A phenylalanine on one strand of the target stands out at this site, with acidic residues on one side and a hydrophobic stretch of helix on the other. The target is UPF0235 protein CL902_11025 from Chloroflexota, and the binder is a 126-residue nanobody.

Target sequence: METQNGKPAESNSTLKIRVQPRASRNQVDGFEEDTLRLRVTAPPTEGKANAGVIALLARTLGISKSRIEIIRGHNSRDKIVSIRALTAPEVLSRIEATGID

Starting nanobody: QVQLVESGGGLVQAGGSLRLSCAASGRGYSINNMGWYRQAPGKQRELVAAINSGGSTNYGDFVKGRFTISRGNAKNTVYLQMNSLSVEDTAVYYCAAVLAAFYNPGFPNEEEYDYWGQGTQVTVSS

Structure prediction before any mutation:
């Protein structure tokens, strides 16, 4: 397969999430069918929840924040996130490995 | 973990029929896109059939009219009904899938399927 403009041959993942802001703690709650559910302590305003989401996912996946971008739903609880250089199986495996309490 | 398990392969005479099944297992996951690929010895793997969550289907050119992909009533299950088989259909048939949580508009290219089964052998004798 061809390589073009720096896009990796191993693909990025795009992940559907639903976020609860103003929660008591930052936590990945797990998958409910087609969506990963997250809680963040940050309020939903001024991009704070989005920053909390990126930080939480980076910590959970063990990758830098720069590899994570919200690409849809910046002002919505329902968001689509791009995760650079991790495949869907790897993302799923890392989330499951955290043993979400 | 998501696991795909194919069944229904085997030996069949030319002109005959087989029905392949693929079931995806996994905790609480939904499957958006599922498909069947095949690979004969010495040949590249090729699309047989694909179905998306909306029920739209796509078929490889060689299939037209002979095979039908469908979803089962059980979630995360697909079938491939293969009719009018010929010796050229002899191959290992693989099930492939993408989870619904991982966004994928339309039909994935072969390299975009994240999960693959171990394959089931279909052998058509003359």

Nothing here is measured: structures and outcomes alike are computed predictions. Numbering runs sequentially along each chain, without an antibody scheme, and every mutation is in the binder.

The phenylalanine is target F31. In the starting design, which is the first lead, both CDR1 and CDR3 touch it.

## Variant 1: A101Y and Y103R

In CDR3, A101 pairs its backbone with target K16 and touches F31 and D34, while Y103 pairs with target T14 and touches I80. My guess from the model is that these mutations weaken binding. The nanobody has no reliable placement. Tyrosine may crowd position 101, but either mutation could be responsible.

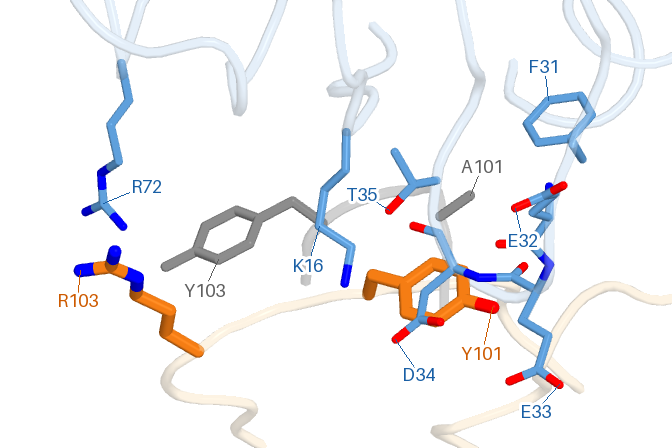
A101Y and Y103R overlaid on the lead's pose, with old side chains gray, new ones orange and target residues, including K16, F31 and D34, blue. The close-ups each come from a single predicted structure, whose polar contacts are dashed; the discussion ignores those that don't recur across predictions.

## Variant 2: D114A

D114, in CDR3, lies against target A88 and P89. The thing to know about D114A is that it strengthens the predicted interaction, making this the current lead. Alanine keeps P89, and binder L99 and F102 now reach target L92, though some contacts lapse, including A100's hydrogen bond to target K16. Removing a charge beside a nonpolar helix surface probably helps.

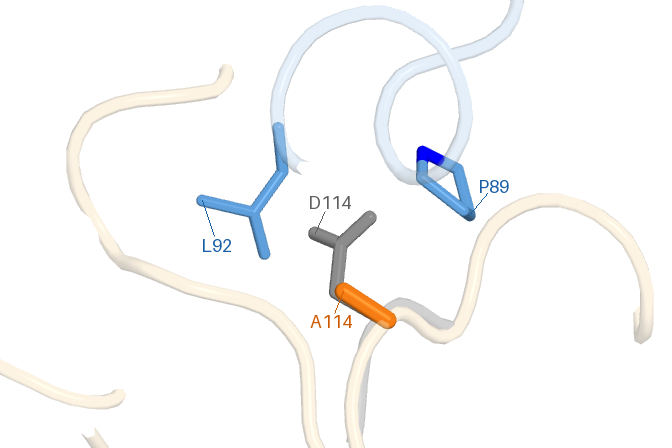
D114A beside target P89 and L92, with the old binder overlaid on the new pose.

## Variant 3: F102V

F102, in CDR3, sits among target L15, F31, A88, V91 and L92. Once F102V is in the sequence, predicted affinity is far lower. The model cannot settle on a binding mode, plausibly because short, branched valine leaves this hydrophobic pocket underfilled.

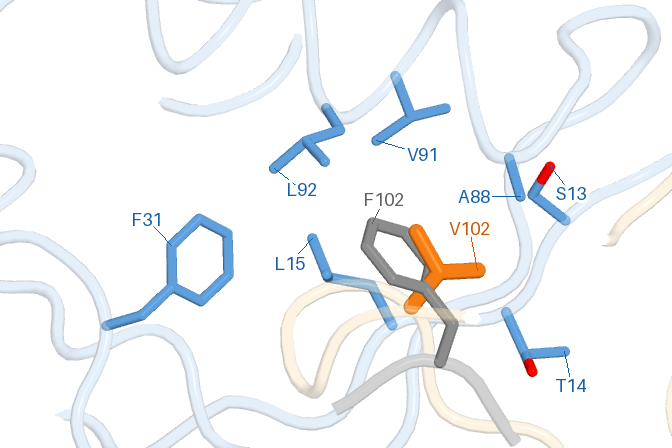
F102V among target L15, F31, A88, V91 and L92.

## Variant 4: S30N and F102L

S30, in CDR1, pairs its backbone with target E33, and F102 occupies the pocket. I expect these mutations to weaken binding. N30 keeps the pairing and adds a hydrogen bond to target D34, while L102 loses target F31 and L92. Leucine's shorter reach is the likelier cause, though it is not tested alone.

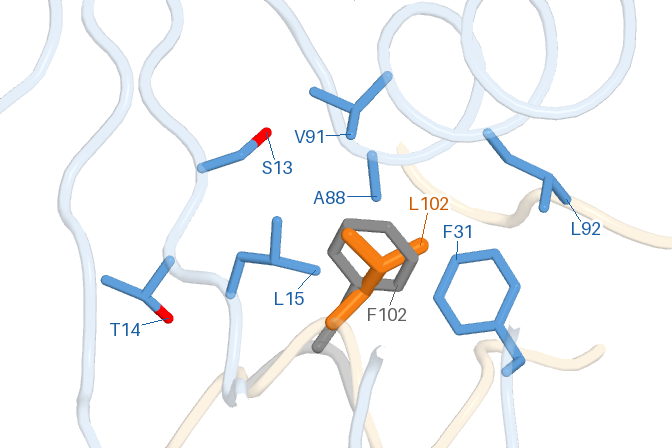
F102L with target L15, F31, V91 and L92.

## Variant 5: Y29V and Y115W

Y29 in CDR1 touches target F31, Y115 in CDR3 touches target L92, and both hydrogen-bond to target E96. The pair leaves the modelled interaction about the same and is not carried forward. Both hydrogen bonds disappear while each replacement keeps its hydrophobic partner, suggesting that the bonds contribute little.

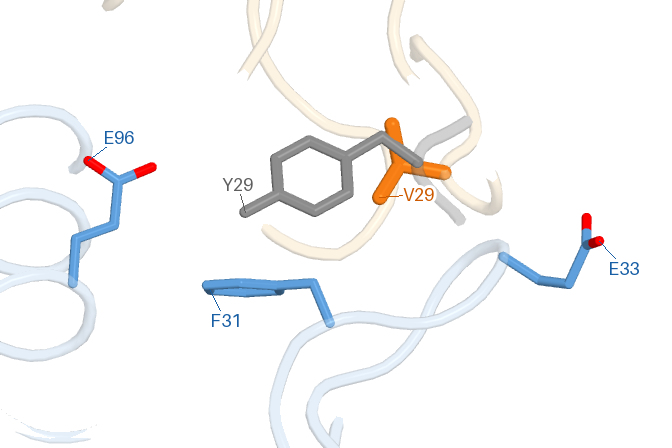
Y29V near target F31, E33 and E96.

## Variant 6: G28A

G28, in CDR1, forms a backbone hydrogen bond with target E33. With G28A in place, predicted affinity is essentially unchanged, so the lead keeps glycine. Alanine makes no lasting contact, which suggests this bond is dispensable here.

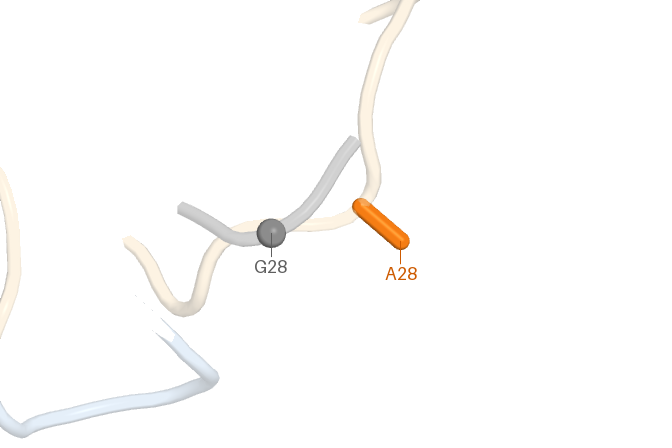
G28A, with the old binder overlaid on the new pose and no target residue near enough to draw.

## Variant 7: A101S and Y115W

In the current lead, A101 pairs with target K16 and fits against F31 and T35, while Y115 meets target L92 and E96. My expectation is that these mutations weaken binding greatly. No dependable complex emerges. Since Y115W is tolerated in variant 5, suspicion falls on serine, whose hydroxyl may be buried without a partner.

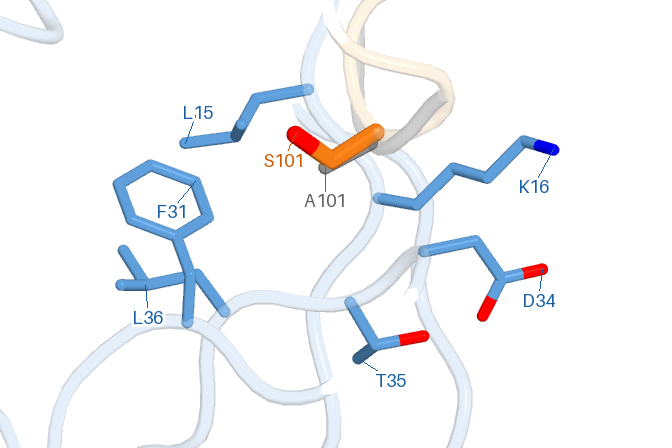
A101S beside target K16, F31 and T35.

## Variant 8: F102T

The F102 ring spans the pocket from target L15 and F31 to the helix. The point about F102T is that it sharply weakens the computed interaction. The nanobody's position becomes uncertain. Threonine is as short as valine and also polar, probably a poor match for these walls.

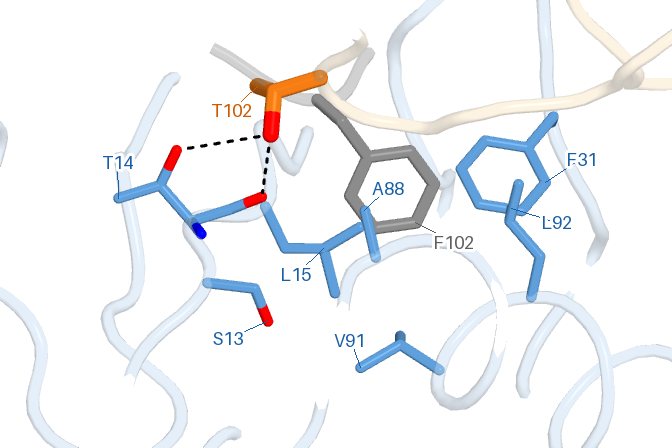
F102T among target L15, F31, A88 and V91.

## Variant 9: A101E

The methyl group of A101 rests against target F31 and T35. Once glutamate replaces it, predicted affinity is much lower. There is no trustworthy pose to inspect, but a long acidic side chain would likely be cramped here and repelled by target E33 and D34.

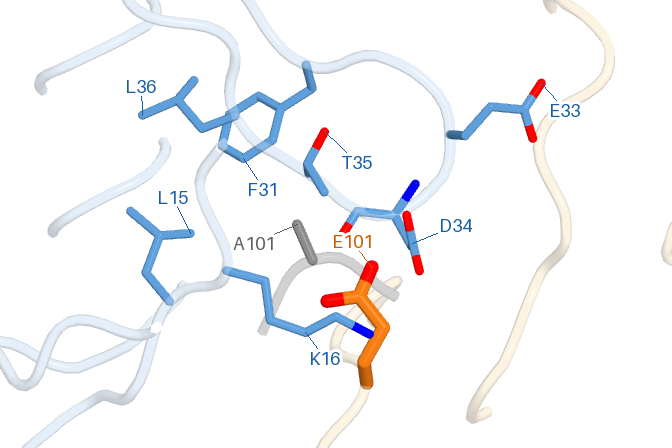
A101E overlaid on the lead's pose, near target F31, E33, D34 and T35.

## Variant 10: F102M

F102 counts target F31 and L92 among its pocket contacts. My guess, from the prediction, is that F102M weakens binding. Like leucine, methionine holds target L15, A88 and V91 but loses those two. A sizeable aliphatic chain seems enough to seat the loop without matching the ring's fit.

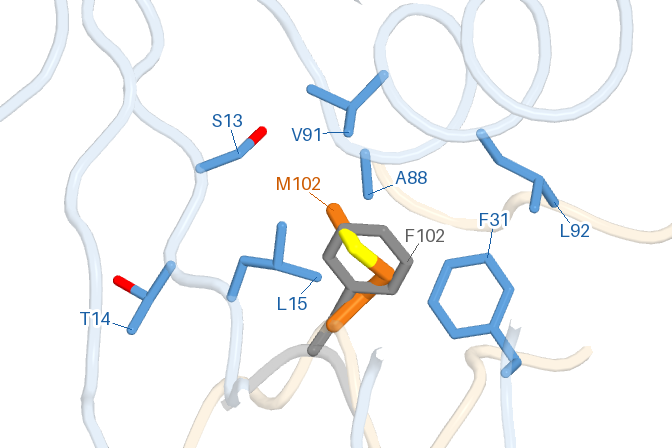
F102M with target L15, F31, A88, V91 and L92.

## Variant 11: S30I and F102Y

S30 lies against target E33, and F102 is in the hydrophobic pocket. What matters about this pair is that it greatly weakens the predicted interaction. The model finds no convincing arrangement. The pocket may not accommodate tyrosine's hydroxyl, although isoleucine beside the acidic loop could also contribute.

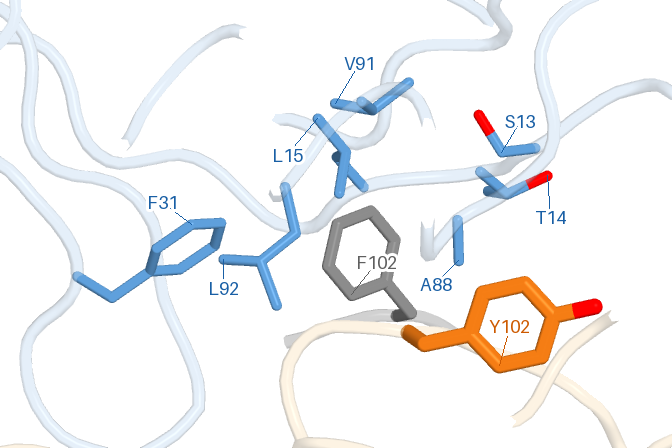
F102Y among target L15, F31, A88 and V91.

## Variant 12: G28T and F102V

G28 bonds to the backbone of target E33, while F102 reaches target L15, F31 and the helix. With both mutations in, expected affinity is far lower. Placement is again unreliable. F102V does this by itself, so little can be learned about G28T.

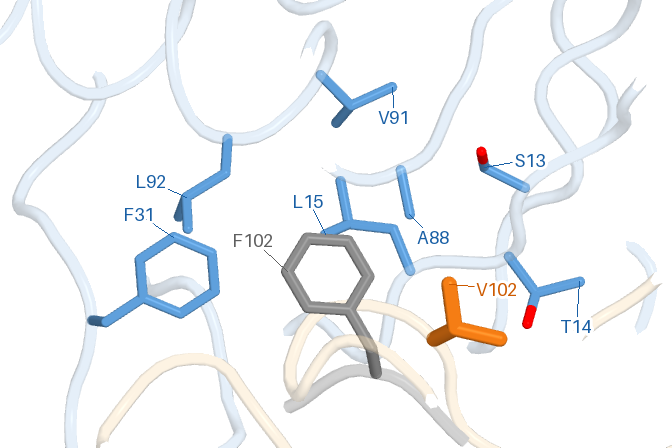
F102V with target L15, F31, V91 and L92.

## Variant 13: Y103I and N109R

Y103 touches target T14 and pairs with its backbone, whereas N109, also in CDR3, has no regular partner. I expect these mutations to strengthen binding greatly, and both enter the current lead.

I103 keeps the pairing and lies across target T14, K16 and I80, while R109 hydrogen-bonds to target S11. Binder F102 trades target L92 for S13. Beta-branched isoleucine favors strand geometry and may fit this surface better, but the two mutations' contributions are not separated.

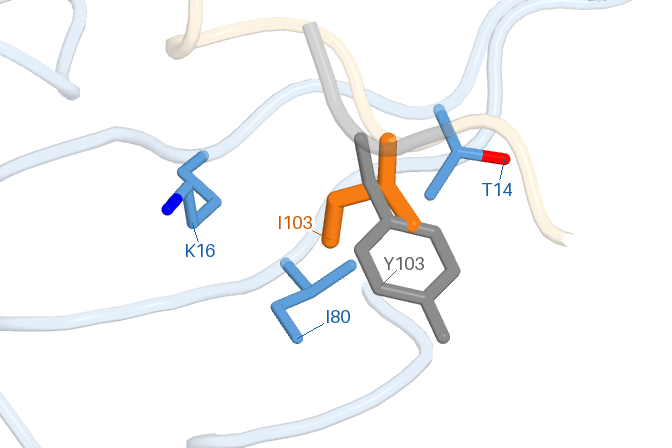
Y103I against target T14, K16 and I80.

## Variant 14: L99V and A114F

L99, in CDR3, touches target F31 and L92, and A114 touches target P89. The thing to note is that these mutations weaken the modelled interaction severely. V99 keeps both partners and F114 adds target L92, while G28 loses its bond to target E33. That bond looks dispensable in variant 6, so the contacts do not explain so large a drop.

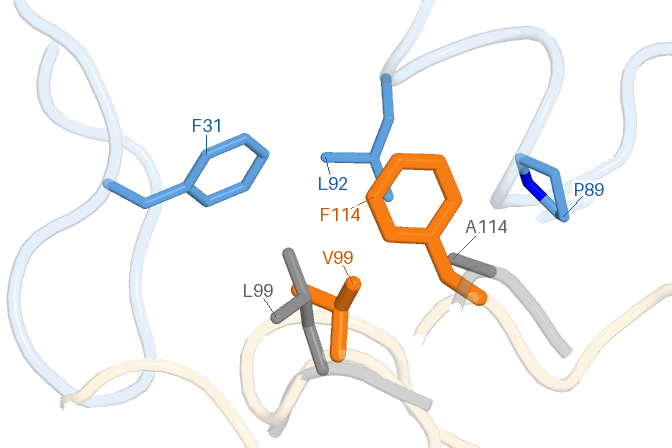
A114F and L99V near target F31, P89 and L92.

## Variant 15: S30Y and F102N

S30 pairs with target E33, and F102 now contacts target S13, L15, F31, A88 and V91. Once these mutations are made, predicted affinity falls steeply. No well-defined complex results. A polar amide in the pocket is the probable cause, though S30Y may add to it.

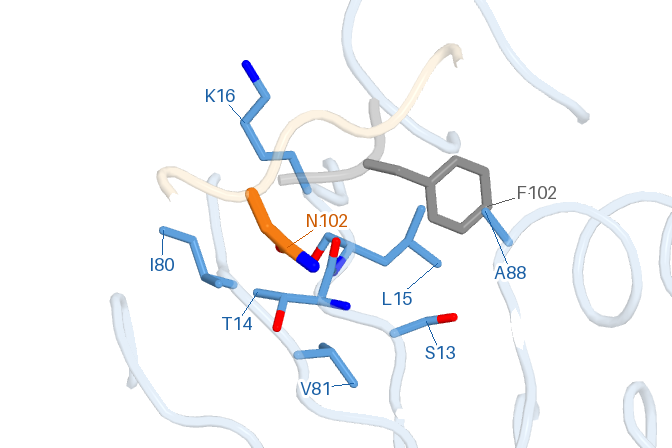
F102N overlaid on the lead's pose, near target S13, L15, I80 and A88.

## Variant 16: Y113A and Y115F

In CDR3, Y113 only grazes target P89, and Y115 rests on target L92. My reading of the model is that this pair weakens binding. Both replacements keep those contacts, and binder Y29 even regains target L92 and E96, so the contacts leave the loss unexplained.

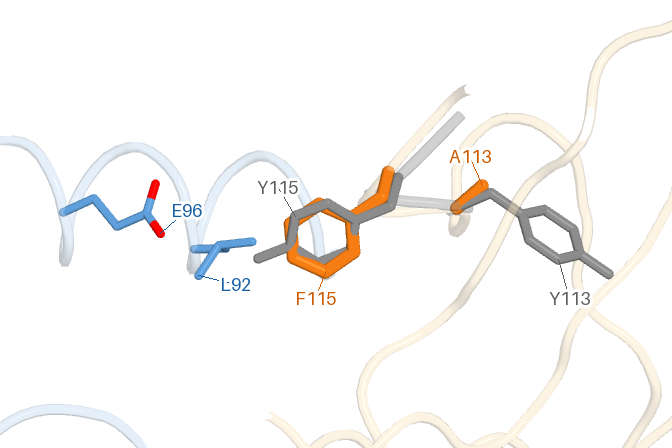
Y115F and Y113A with target L92 and E96.

## Variant 17: A100G and A114P

A100, in CDR3, touches target D34, and A114 sits against target P89. The main point is that these mutations weaken the predicted interaction. G100 exchanges D34 for a backbone hydrogen bond to target K16, P114 adds target L92, and S30 gains a bond to target E33. Glycine's flexibility or proline's restricted backbone may outweigh these gains.

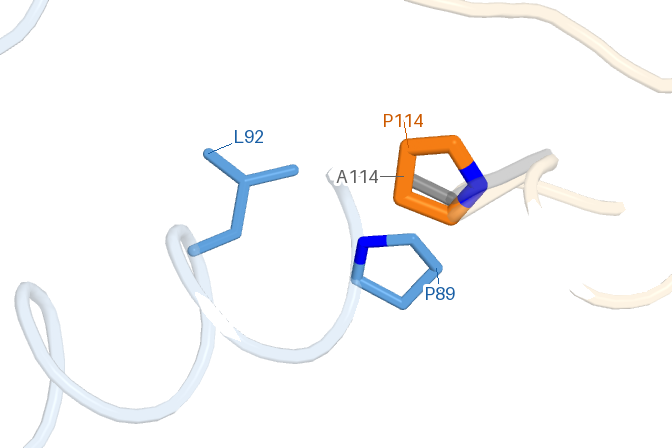
A114P beside target P89 and L92.

## Variant 18: R27K and R109Y

R27, in CDR1, has no persistent contact, and R109 hydrogen-bonds to target S11. With both replaced, computed affinity is about the same, and the current lead stays. K27 remains unengaged, while Y109 bonds to target E2 and touches P8. Either tyrosine compensates, or position 109 matters little and Y103I supplies most of the gain in variant 13.

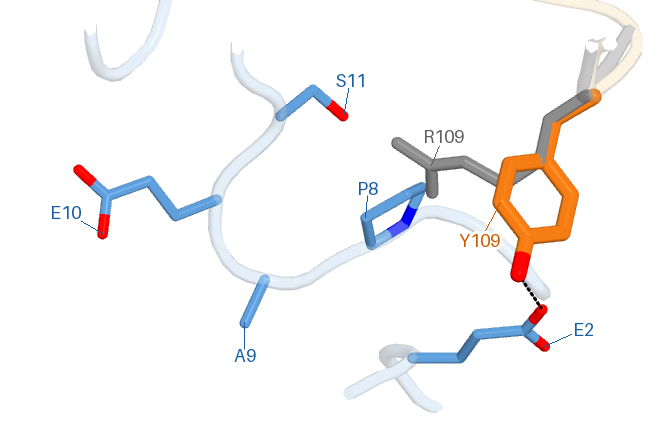
R109Y near target E2, P8 and S11.

## Variant 19: N104F and Y115I

N104, in CDR3, makes no stable contact, and Y115 touches target L92. My guess from the model is that these mutations strengthen binding, and both are kept. F104 just brushes target A88, and I115 has no lasting partner. The contacts do not account for the gain, which might come from the loop's own conformation.

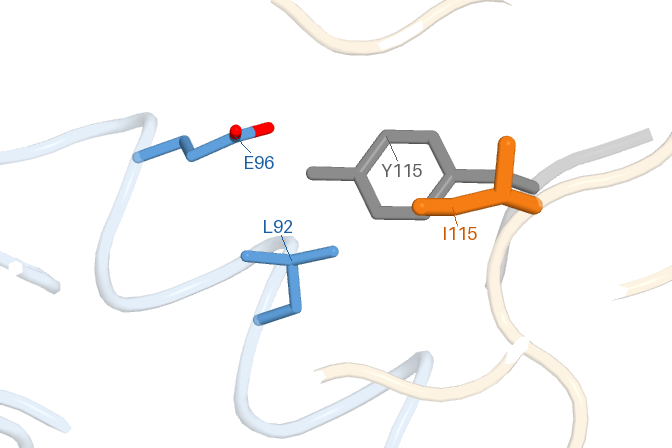
Y115I near target L92 and E96.

## The resulting design

Variant 19 is the best overall, predicted to bind far better than the start and modelled with a confident interface. It carries Y103I, N104F, N109R, D114A and Y115I.

Final sequence: QVQLVESGGGLVQAGGSLRLSCAASGRGYSINNMGWYRQAPGKQRELVAAINSGGSTNYGDFVKGRFTISRGNAKNTVYLQMNSLSVEDTAVYYCAAVLAAFIFPGFPREEEYAIWGQGTQVTVSS

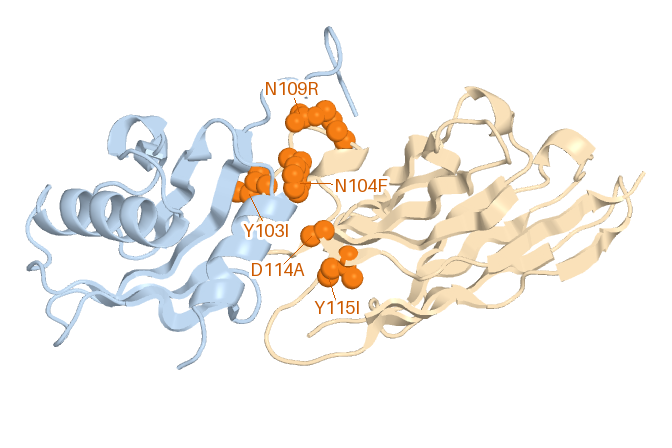
The final complex, with the target pale blue, the binder pale orange and side chains that differ from the start as orange spheres.

## What this target wants

The predictions favor a CDR3 that runs along the target strand, with binder positions 101 and 103 pairing backbone to backbone with target K16 and T14. Between them, position 102 wants phenylalanine in the pocket lined by target L15, F31, A88 and V91. Variants with methionine or leucine there fare worse, and those with valine, threonine, asparagine or tyrosine far worse, although several carry a second mutation.

Position 101 is best left as alanine, since every variant with something larger or more polar loses ground. Isoleucine is favored at 103, tested together with R109. At 114, beside target P89, alanine beats aspartate, and the paired mutations that put phenylalanine or proline there do poorly.

Around this core, binder L99 covers target F31 and L92, and S30 pairs with target E33. F104 and I115 are favored as a pair, while hydrogen bonds to target E96 appear optional. The predictions argue against underfilling the pocket, putting polar groups at 101 or 102, and counting on extra peripheral contacts to improve binding.